Designing a minibinder against lysine N-acyltransferase MbtK

The target is lysine N-acyltransferase MbtK from a Chloroflexia bacterium.

Target sequence: MTRRFNDVPDVQFRKLEEADLPVLKAWLEDPDVAPWYGSDSTDLDALRAEYGDKIRGERRDHSFIIQIDGEDAGYIQCYVIDDHPDYARQIRVDPGAVGIDLFIGEPSARNRGYGAAVIRAFLEQIVFGKLDATVAIIAPEPGNARAIRAYEKVGFVWQKTVHVVDEESPANTGDEYVMRLTREGFRSRDYVS

Starting binder sequence: MSDDKVIYDFSDFSGLSLDELAELLIELALENGEARLKVEDEEIMKKLFDLMKELAEENGMVVVLERFKDEDGNPYFVITVYPKNQ

Folding the sequences together gives this model.
């Protein structure tokens, strides 16, 4: 009996802090996370270098710890794609579009159907809320059927698959299943009285 | 030589292997800034996309797969390749 799988968990986001790097390292090294969320190195000094600017909030790159029912459960980030010109030239999406990357890191929180709830909350609170963006982009690997289904439930629609090449970070080279959702599409879909 | 973007049709290249077609599309993209190919068969599309990804990496190119529907609702695919730094 699947009474509670579609209950909405309490989803909050708190800014990433340097003290979070050890748990982030453990999540990124987890074999259930690593295949889907690439990292060139999980050494703490490398993570400090990679995530330092994100922690300081120095541009339109925003990084958070996902909290589900009051517990740290994963990582989510967003960025204005145009601030990353090599990537923007490859995927060619709407001007001003905000890209989102995430994973659920805690084993007890994975495979619980939380992906859609996390993304919906993040869109409402951050991307279409505080950032007042008009378009959201999320681009899982094409083989990640679970993630794709979760994003479809939120209203994301596949636009194209792009083979992205990142010569400086080879872990980022690969197929991206580019999915798109407008603010209008999100708000018209998510309003239930 | 037209300023209009040309979409080539897979059926126009009978006689070429998929490897030869992939190489031709890379050459056309290098010459024209972009090359686009319409493919109706999903199995052929998948094979060609895989071949083009390998060649595109070697040539600093981006490969894009899109899915469309024609007026009758039948799906078709377009594979596009263009330089990464354009």
């Amino acid at each position: 009996m699947t009474r509670r799988f579609n209950d909405v968990p309490d989803v909050q986001f708190r800014k990433l802090e340097e003290a979070d790097l050890p748990v982030l390292k453990a999540w990124l090294e987890d074999p259930d996370v690593a295949p889907w969320y690439g990292s060139d190195s999980t050494d703490l000094d490398a993570l400090r270098a990679e995530y330092g600017d994100k922690i300081r909030g120095e541009r339109r790159d925003h990084s958070f710890i996902i909290q589900i029912d009051g517990e740290d459960a994963g990582y989510i980030q967003c960025y204005v794609i145009d601030d990353h010109p090599d990537y923007a030239r490859q995927i060619r999406v709407d001007p001003g579009a905000v890209g989102i990357d995430l994973f659920i890191g805690e084993p007890s929180a994975r495979n619980r159907g939380y992906g859609a709830a996390v993304i919906r909350a993040f869109l409402e609170q951050i991307v279409f809320g505080k950032l007042d963006a008009t378009v959201a982009i999320i681009a899982p690997e094409p083989g990640n059927a679970r993630a794709i289904r979760a994003y479809e439930k939120v209203g994301f629609v596949w636009q194209k698959t792009v083979h992205v090449v990142d010569e400086e970070s080879p872990a980022n080279t690969g197929d991206e299943y580019v999915m798109r959702l407008t603010r209008e599409g999100f708000r018209s879909r998510d309003y239930v009285s | 030589m037209s300023d209009d973007k040309v979409i080539y049709d897979f059926s126009d290249f009978s006689g070429l292997s998929l490897d030869e077609l992939a190489e031709l599309l890379i050459e056309l993209a290098l010459e024209n800034g972009e090359a686009r190919l319409k493919v109706e068969d999903e199995e052929i599309m998948k094979k060609l996309f895989d071949l083009m990804k390998e060649l595109a990496e070697e040539n600093g190119m981006v490969v894009v797969l899109e899915r469309f529907k024609d007026e009758d609702g039948n799906p078709y695919f377009v594979i596009t390749v263009y330089p990464k730094n354009q």

All structures here are computed, and the effect of each replacement is inferred from a predicted interface rather than measured.

Variant 1. We make L18D, L25I, L28I and Y82F in the starting design, our baseline. The three leucines, in the binder's first helix, have no lasting contact with the target. Tyr82, on its fourth strand, hydrogen-bonds to the backbone of target Gln90 and rests against target Arg92. Is this variant predicted to bind less well than the baseline? Result: Yes, far less well. The binder can no longer be placed reliably. Changing three leucines, one to a charged residue, may disturb its fold, but no single replacement can be blamed.

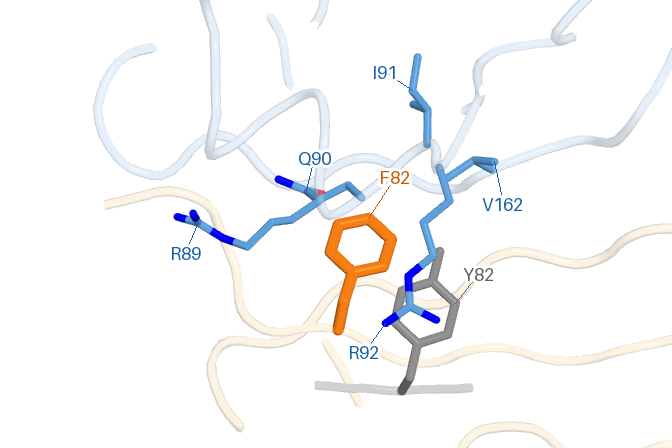
Y82F overlaid on the baseline's pose, with the old side chain gray, the new one orange, and target residues including Gln90 and Arg92 blue. Each close-up shows one of several predicted models, with close polar atoms joined by dashes; the discussion ignores those that don't recur across predictions.

Variant 2. In the binder's second helix, Phe49 lies against target Thr161, while Glu57 hydrogen-bonds to target His163 and also touches Val165. Will F49Q and E57Y let the binder engage the target more strongly in the model? Result: No, far less strongly. No dependable arrangement emerges. Losing either the aromatic surface or the carboxylate could be responsible, and we keep the starting design.

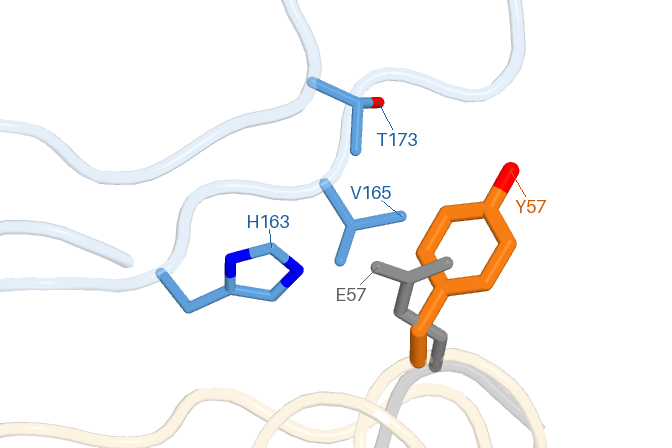
E57Y overlaid on the baseline's pose near target His163, Val165 and Thr173.

Variant 3. Binder Lys53, in the same helix, touches target His163 and forms a salt bridge with target Asp175. In the computational model, does K53S tighten or loosen the complex? Result: It tightens the complex. Ser53 still touches His163, but the bridge is gone, binder Asp50 sits near the like charge of Asp175, and binder Glu34 loses its salt bridge to target Arg92. These contacts do not explain the gain. K53S enters the baseline.

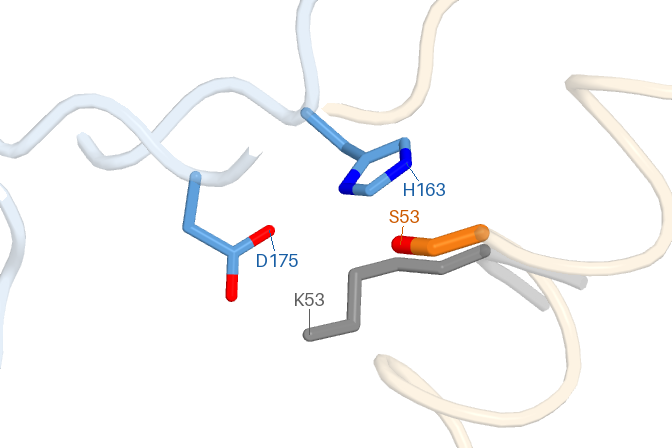
K53S beside target His163 and Asp175.

Variant 4. Next come L25I, F49W and M52R. Binder Leu25 and Met52 have no sustained target contacts, and Phe49 rests on target Thr161. Is the variant expected to bind less well than the baseline? Result: No, it binds far better in the prediction. Trp49 stays on Thr161, while Arg52 reaches target His163 and forms a salt bridge with Asp175. Binder Asp50 is no longer close to that acid, and binder Lys84 hydrogen-bonds to the backbone of target Val165, though Ser53 and Glu57 stop packing against His163. A larger ring and a new positive partner for Asp175 plausibly help, but their shares cannot be separated. All three replacements are carried forward, including Ile25, which remains off the interface.

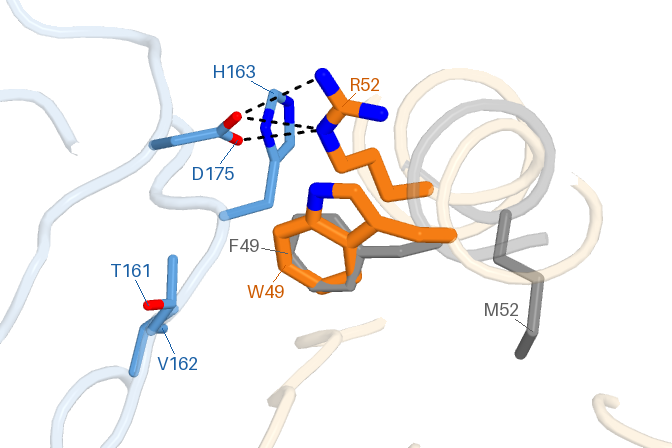
F49W and M52R with target Thr161, Val162, His163 and Asp175.

Variant 5. Binder Glu57 hydrogen-bonds to target His163. Will E57K strengthen the predicted engagement? Result: No, it is far weaker. Lys57 finds no lasting partner on the target. A carboxylate can accept a hydrogen bond from histidine and a charged lysine cannot, which probably explains the loss. Glu57 stays.

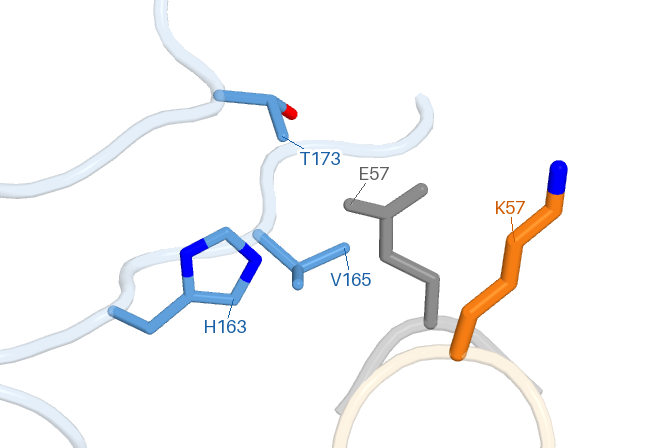
E57K near target His163, Val165 and Thr173.

Variant 6. Binder Ala56, in the second helix, only grazes target His163 and Val165. Binder Tyr82 still bonds to the backbone of target Gln90 and leans on Arg92. Do A56E and Y82H tighten or loosen the modelled complex? Result: They loosen it greatly, leaving the binder's position uncertain. Glutamate may be too bulky for position 56, or histidine too polar for position 82. We keep neither.

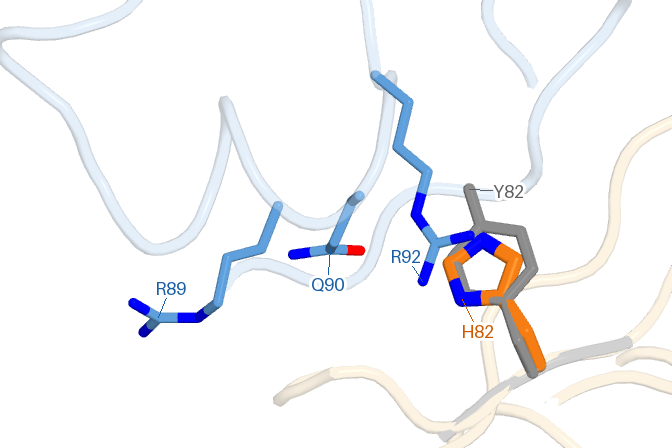
Y82H overlaid on the baseline's pose near target Arg89, Gln90 and Arg92.

Variant 7. Now consider R52Y and V64Q. Binder Arg52 touches target His163 and pairs with Asp175, and Val64, on the binder's third strand, lies against target Lys160 and Val162. Does the model have this variant binding less well than the baseline? Result: Yes, far less well. Tyr52 makes no persistent contact, and Gln64 hydrogen-bonds to Lys160 but leaves Val162. Binder Trp49 gains contacts with Val162 and His163 and a hydrogen bond to Asp175. The new bonds apparently cannot make up for the lost salt bridge and nonpolar contact, so the baseline stands.

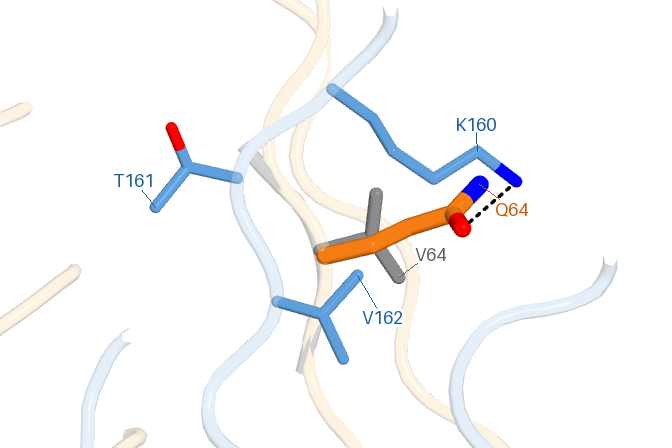
V64Q with target Lys160, Thr161 and Val162.

Variant 8. Binder Val62, also on the third strand, sits against target Gln90. Will V62H let the binder hold the target more strongly in the prediction? Result: No, far less strongly. The model cannot settle on a placement. Valine is compact and favors strands, and a larger, polar ring probably fits poorly here. Val62 is retained.

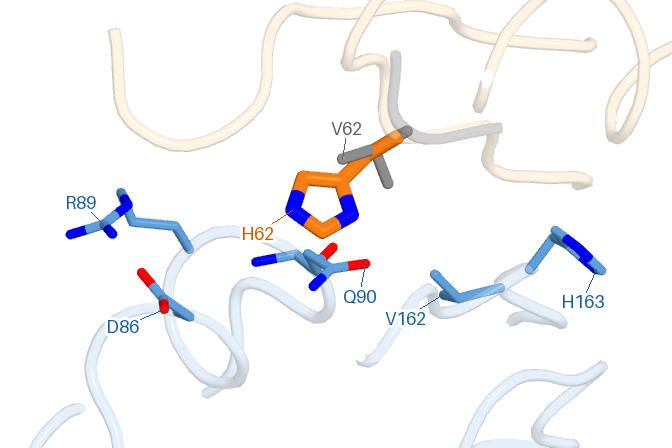
V62H overlaid on the baseline's pose near target Arg89, Gln90 and Val162.

Variant 9. The neighboring binder residue, Val63, makes a backbone-to-backbone hydrogen bond with target His163. In the model, does V63N tighten or loosen the complex? Result: It loosens it greatly. Asn63 keeps the backbone bond, but binder Arg52 loses both His163 and its salt bridge to target Asp175. Binder Trp49 instead touches Val162 and His163 and hydrogen-bonds to Asp175. Valine may support the packing that positions the binder's helix, so a side chain can matter even where the target contact is through backbone. We keep Val63.

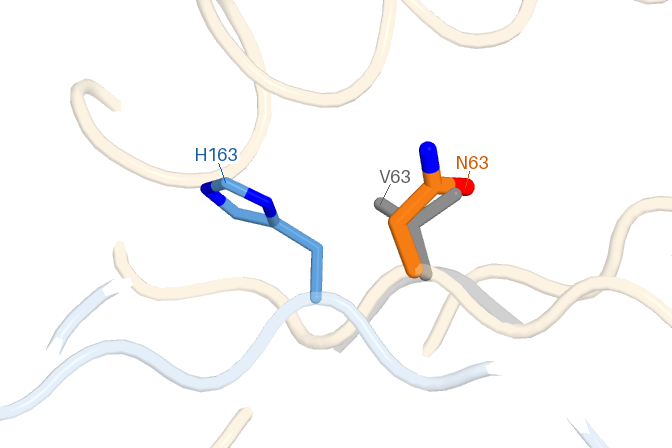
V63N beside target His163.

Variant 10. This variant combines W49Y, R52A, L65T and N85D. Binder Trp49 rests on target Thr161, and Arg52 engages target His163 and Asp175. Leu65, on the binder's third strand, bonds backbone to backbone with Thr161, while loop residue Asn85 just brushes target Arg89. Is predicted binding poorer than the baseline's? Result: Yes, far poorer, with no trustworthy placement. Alanine cannot supply the salt bridge, a likely contributor, but any of the four changes could matter. None is kept.

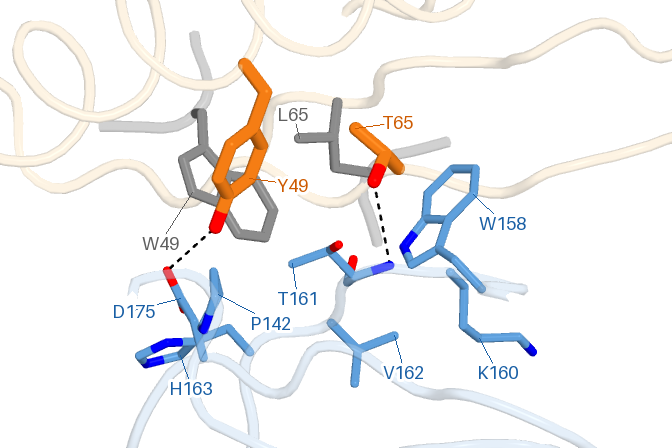
L65T and W49Y with target residues including Thr161, His163 and Asp175.

Variant 11. Binder Ala56 lightly touches target His163 and Val165, Glu66 on the third strand lies against target Lys160, and Asn85 skims target Arg89. Will A56S, E66Q and N85S make the computed engagement stronger? Result: No, it is weaker. All three new residues keep the old contacts, so these offer no explanation. Removing a negative charge beside Lys160 is one possible cost. The baseline is unchanged.

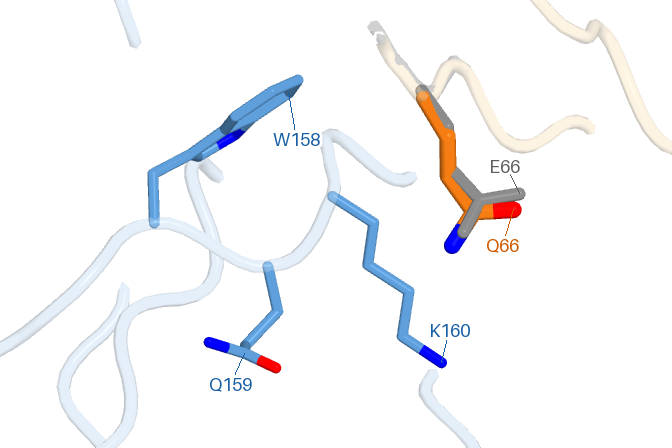
E66Q near target Trp158, Gln159 and Lys160.

Variant 12. We now pair A56G with Y82F. Binder Ala56 is at the fringe of target His163 and Val165, and Tyr82 touches target Arg92 and bonds to the backbone of Gln90. Is the modelled complex tightened or loosened? Result: It is tightened. Gly56 only brushes Val165, and Phe82 lies against both Gln90 and Arg92. Binder Trp49 adds contacts with target Val162 and His163, and Glu57 packs against His163 again, although Lys84 loses its hydrogen bond to Val165. Trimming these side chains may let the surfaces settle together. Both replacements join the baseline. The tyrosine hydroxyl is evidently dispensable here, which suggests that Y82F alone does not account for variant 1.

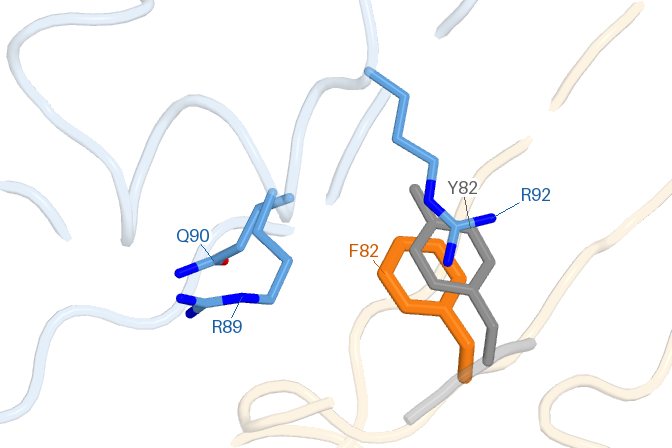
Y82F with target Arg89, Gln90 and Arg92.

Variant 13. Take L65Y, E66K and R67A. Binder Leu65 shares a backbone hydrogen bond with target Thr161, Glu66 now only skims target Trp158, Gln159 and Lys160, and loop residue Arg67 lies against Trp158. Is this variant predicted to bind less well than the baseline? Result: Yes, far less well. Its position on the target becomes unreliable. Lys66 could repel Lys160, Ala67 offers Trp158 little surface, and Tyr65 may crowd the strand. We cannot tell which dominates, and all are discarded.

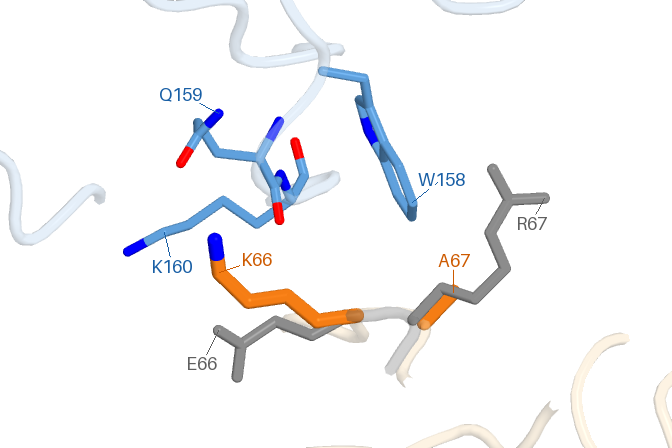
E66K and R67A overlaid on the baseline's pose near target Trp158, Gln159 and Lys160.

Variant 14. Binder Lys5 and Phe68 lie in loops, Lys38 in the second strand and Leu48 in the second helix, none in regular contact with the target. Will K5Y, K38R, L48V and F68P let the binder engage more strongly in the model? Result: Yes, more strongly. The new residues also stay off the interface. Binder Lys84 gains a salt bridge with target Glu167, while Trp49 stops packing against target Val162, and Glu57 against His163. The benefit is presumably indirect, perhaps a shift in the binder's shape. All four are carried forward.

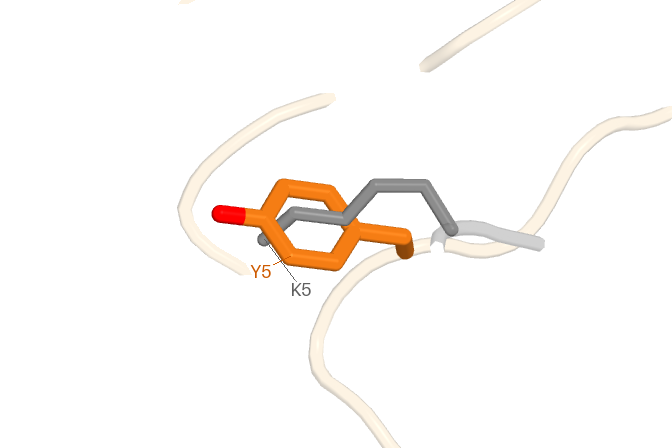
K5Y, with no target residue close enough to be drawn.

Variant 15. Binder loop residue Asn74 has no stable target contact. Lys84, in another loop, touches target Gln90 and Val165 and forms a salt bridge with Glu167. In the computational model, do N74E and K84P tighten or loosen the complex? Result: They loosen it. Glu74 stays off the interface, Pro84 makes a backbone hydrogen bond to target Arg89, and binder Glu57 regains its packing against target His163. Losing lysine's reach and charge is the likelier cause, though it is not tested alone. Neither replacement is kept.

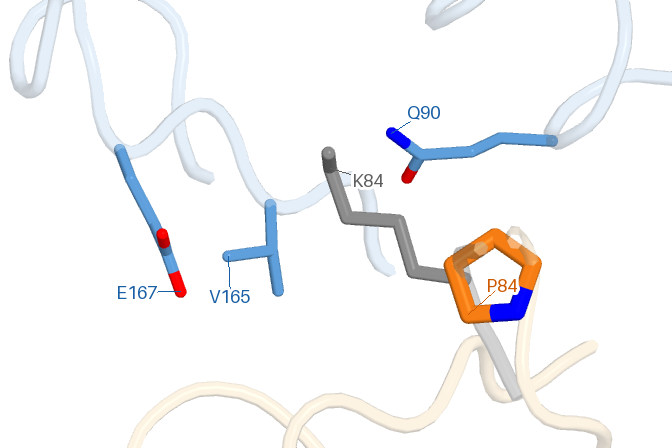
K84P near target Gln90, Val165 and Glu167.

The best design overall is variant 14, which carries K5Y, L25I, K38R, L48V, F49W, M52R, K53S, A56G, F68P and Y82F. Its interface is confidently modelled, and it is predicted to bind far better than the starting design.

Final binder sequence: MSDDYVIYDFSDFSGLSLDELAELIIELALENGEARLRVEDEEIMKKVWDLRSELGEENGMVVVLERPKDEDGNPYFVITVFPKNQ

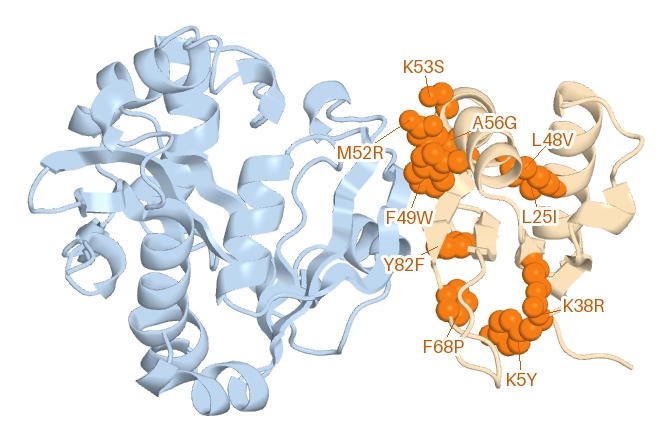
The whole final complex, with the target pale blue, the binder pale orange, and side chains that differ from the start as orange spheres.

What does this target want from a binder? The predictions favor a strand that pairs with the target's own, through backbone bonds from binder Val63 to target His163 and from binder Leu65 to target Thr161. Compact, nonpolar side chains suit positions 62 to 64, with Val62 against target Gln90 and Val64 against target Lys160 and Val162. Further along, binder Glu66 meets Lys160 and Arg67 covers target Trp158.

From the binder's helix, the predictions favor a large aromatic residue at 49 over target Thr161, arginine at 52 for target Asp175, and a hydrogen-bond acceptor, glutamate, at 57 for target His163. Serine at 53 and glycine at 56 suggest keeping those sites small. Elsewhere, binder Phe82 covers target Gln90 and Arg92, Glu34 pairs with Arg92, and Lys84 pairs with target Glu167.

The clearest things to avoid, each tested alone, are lysine at 57, histidine at 62 and asparagine at 63. Removing the charges of binder Arg52, Glu66, Arg67 or Lys84 also accompanies poorer predicted binding, though like most of the preferences above, that evidence comes from combined replacements.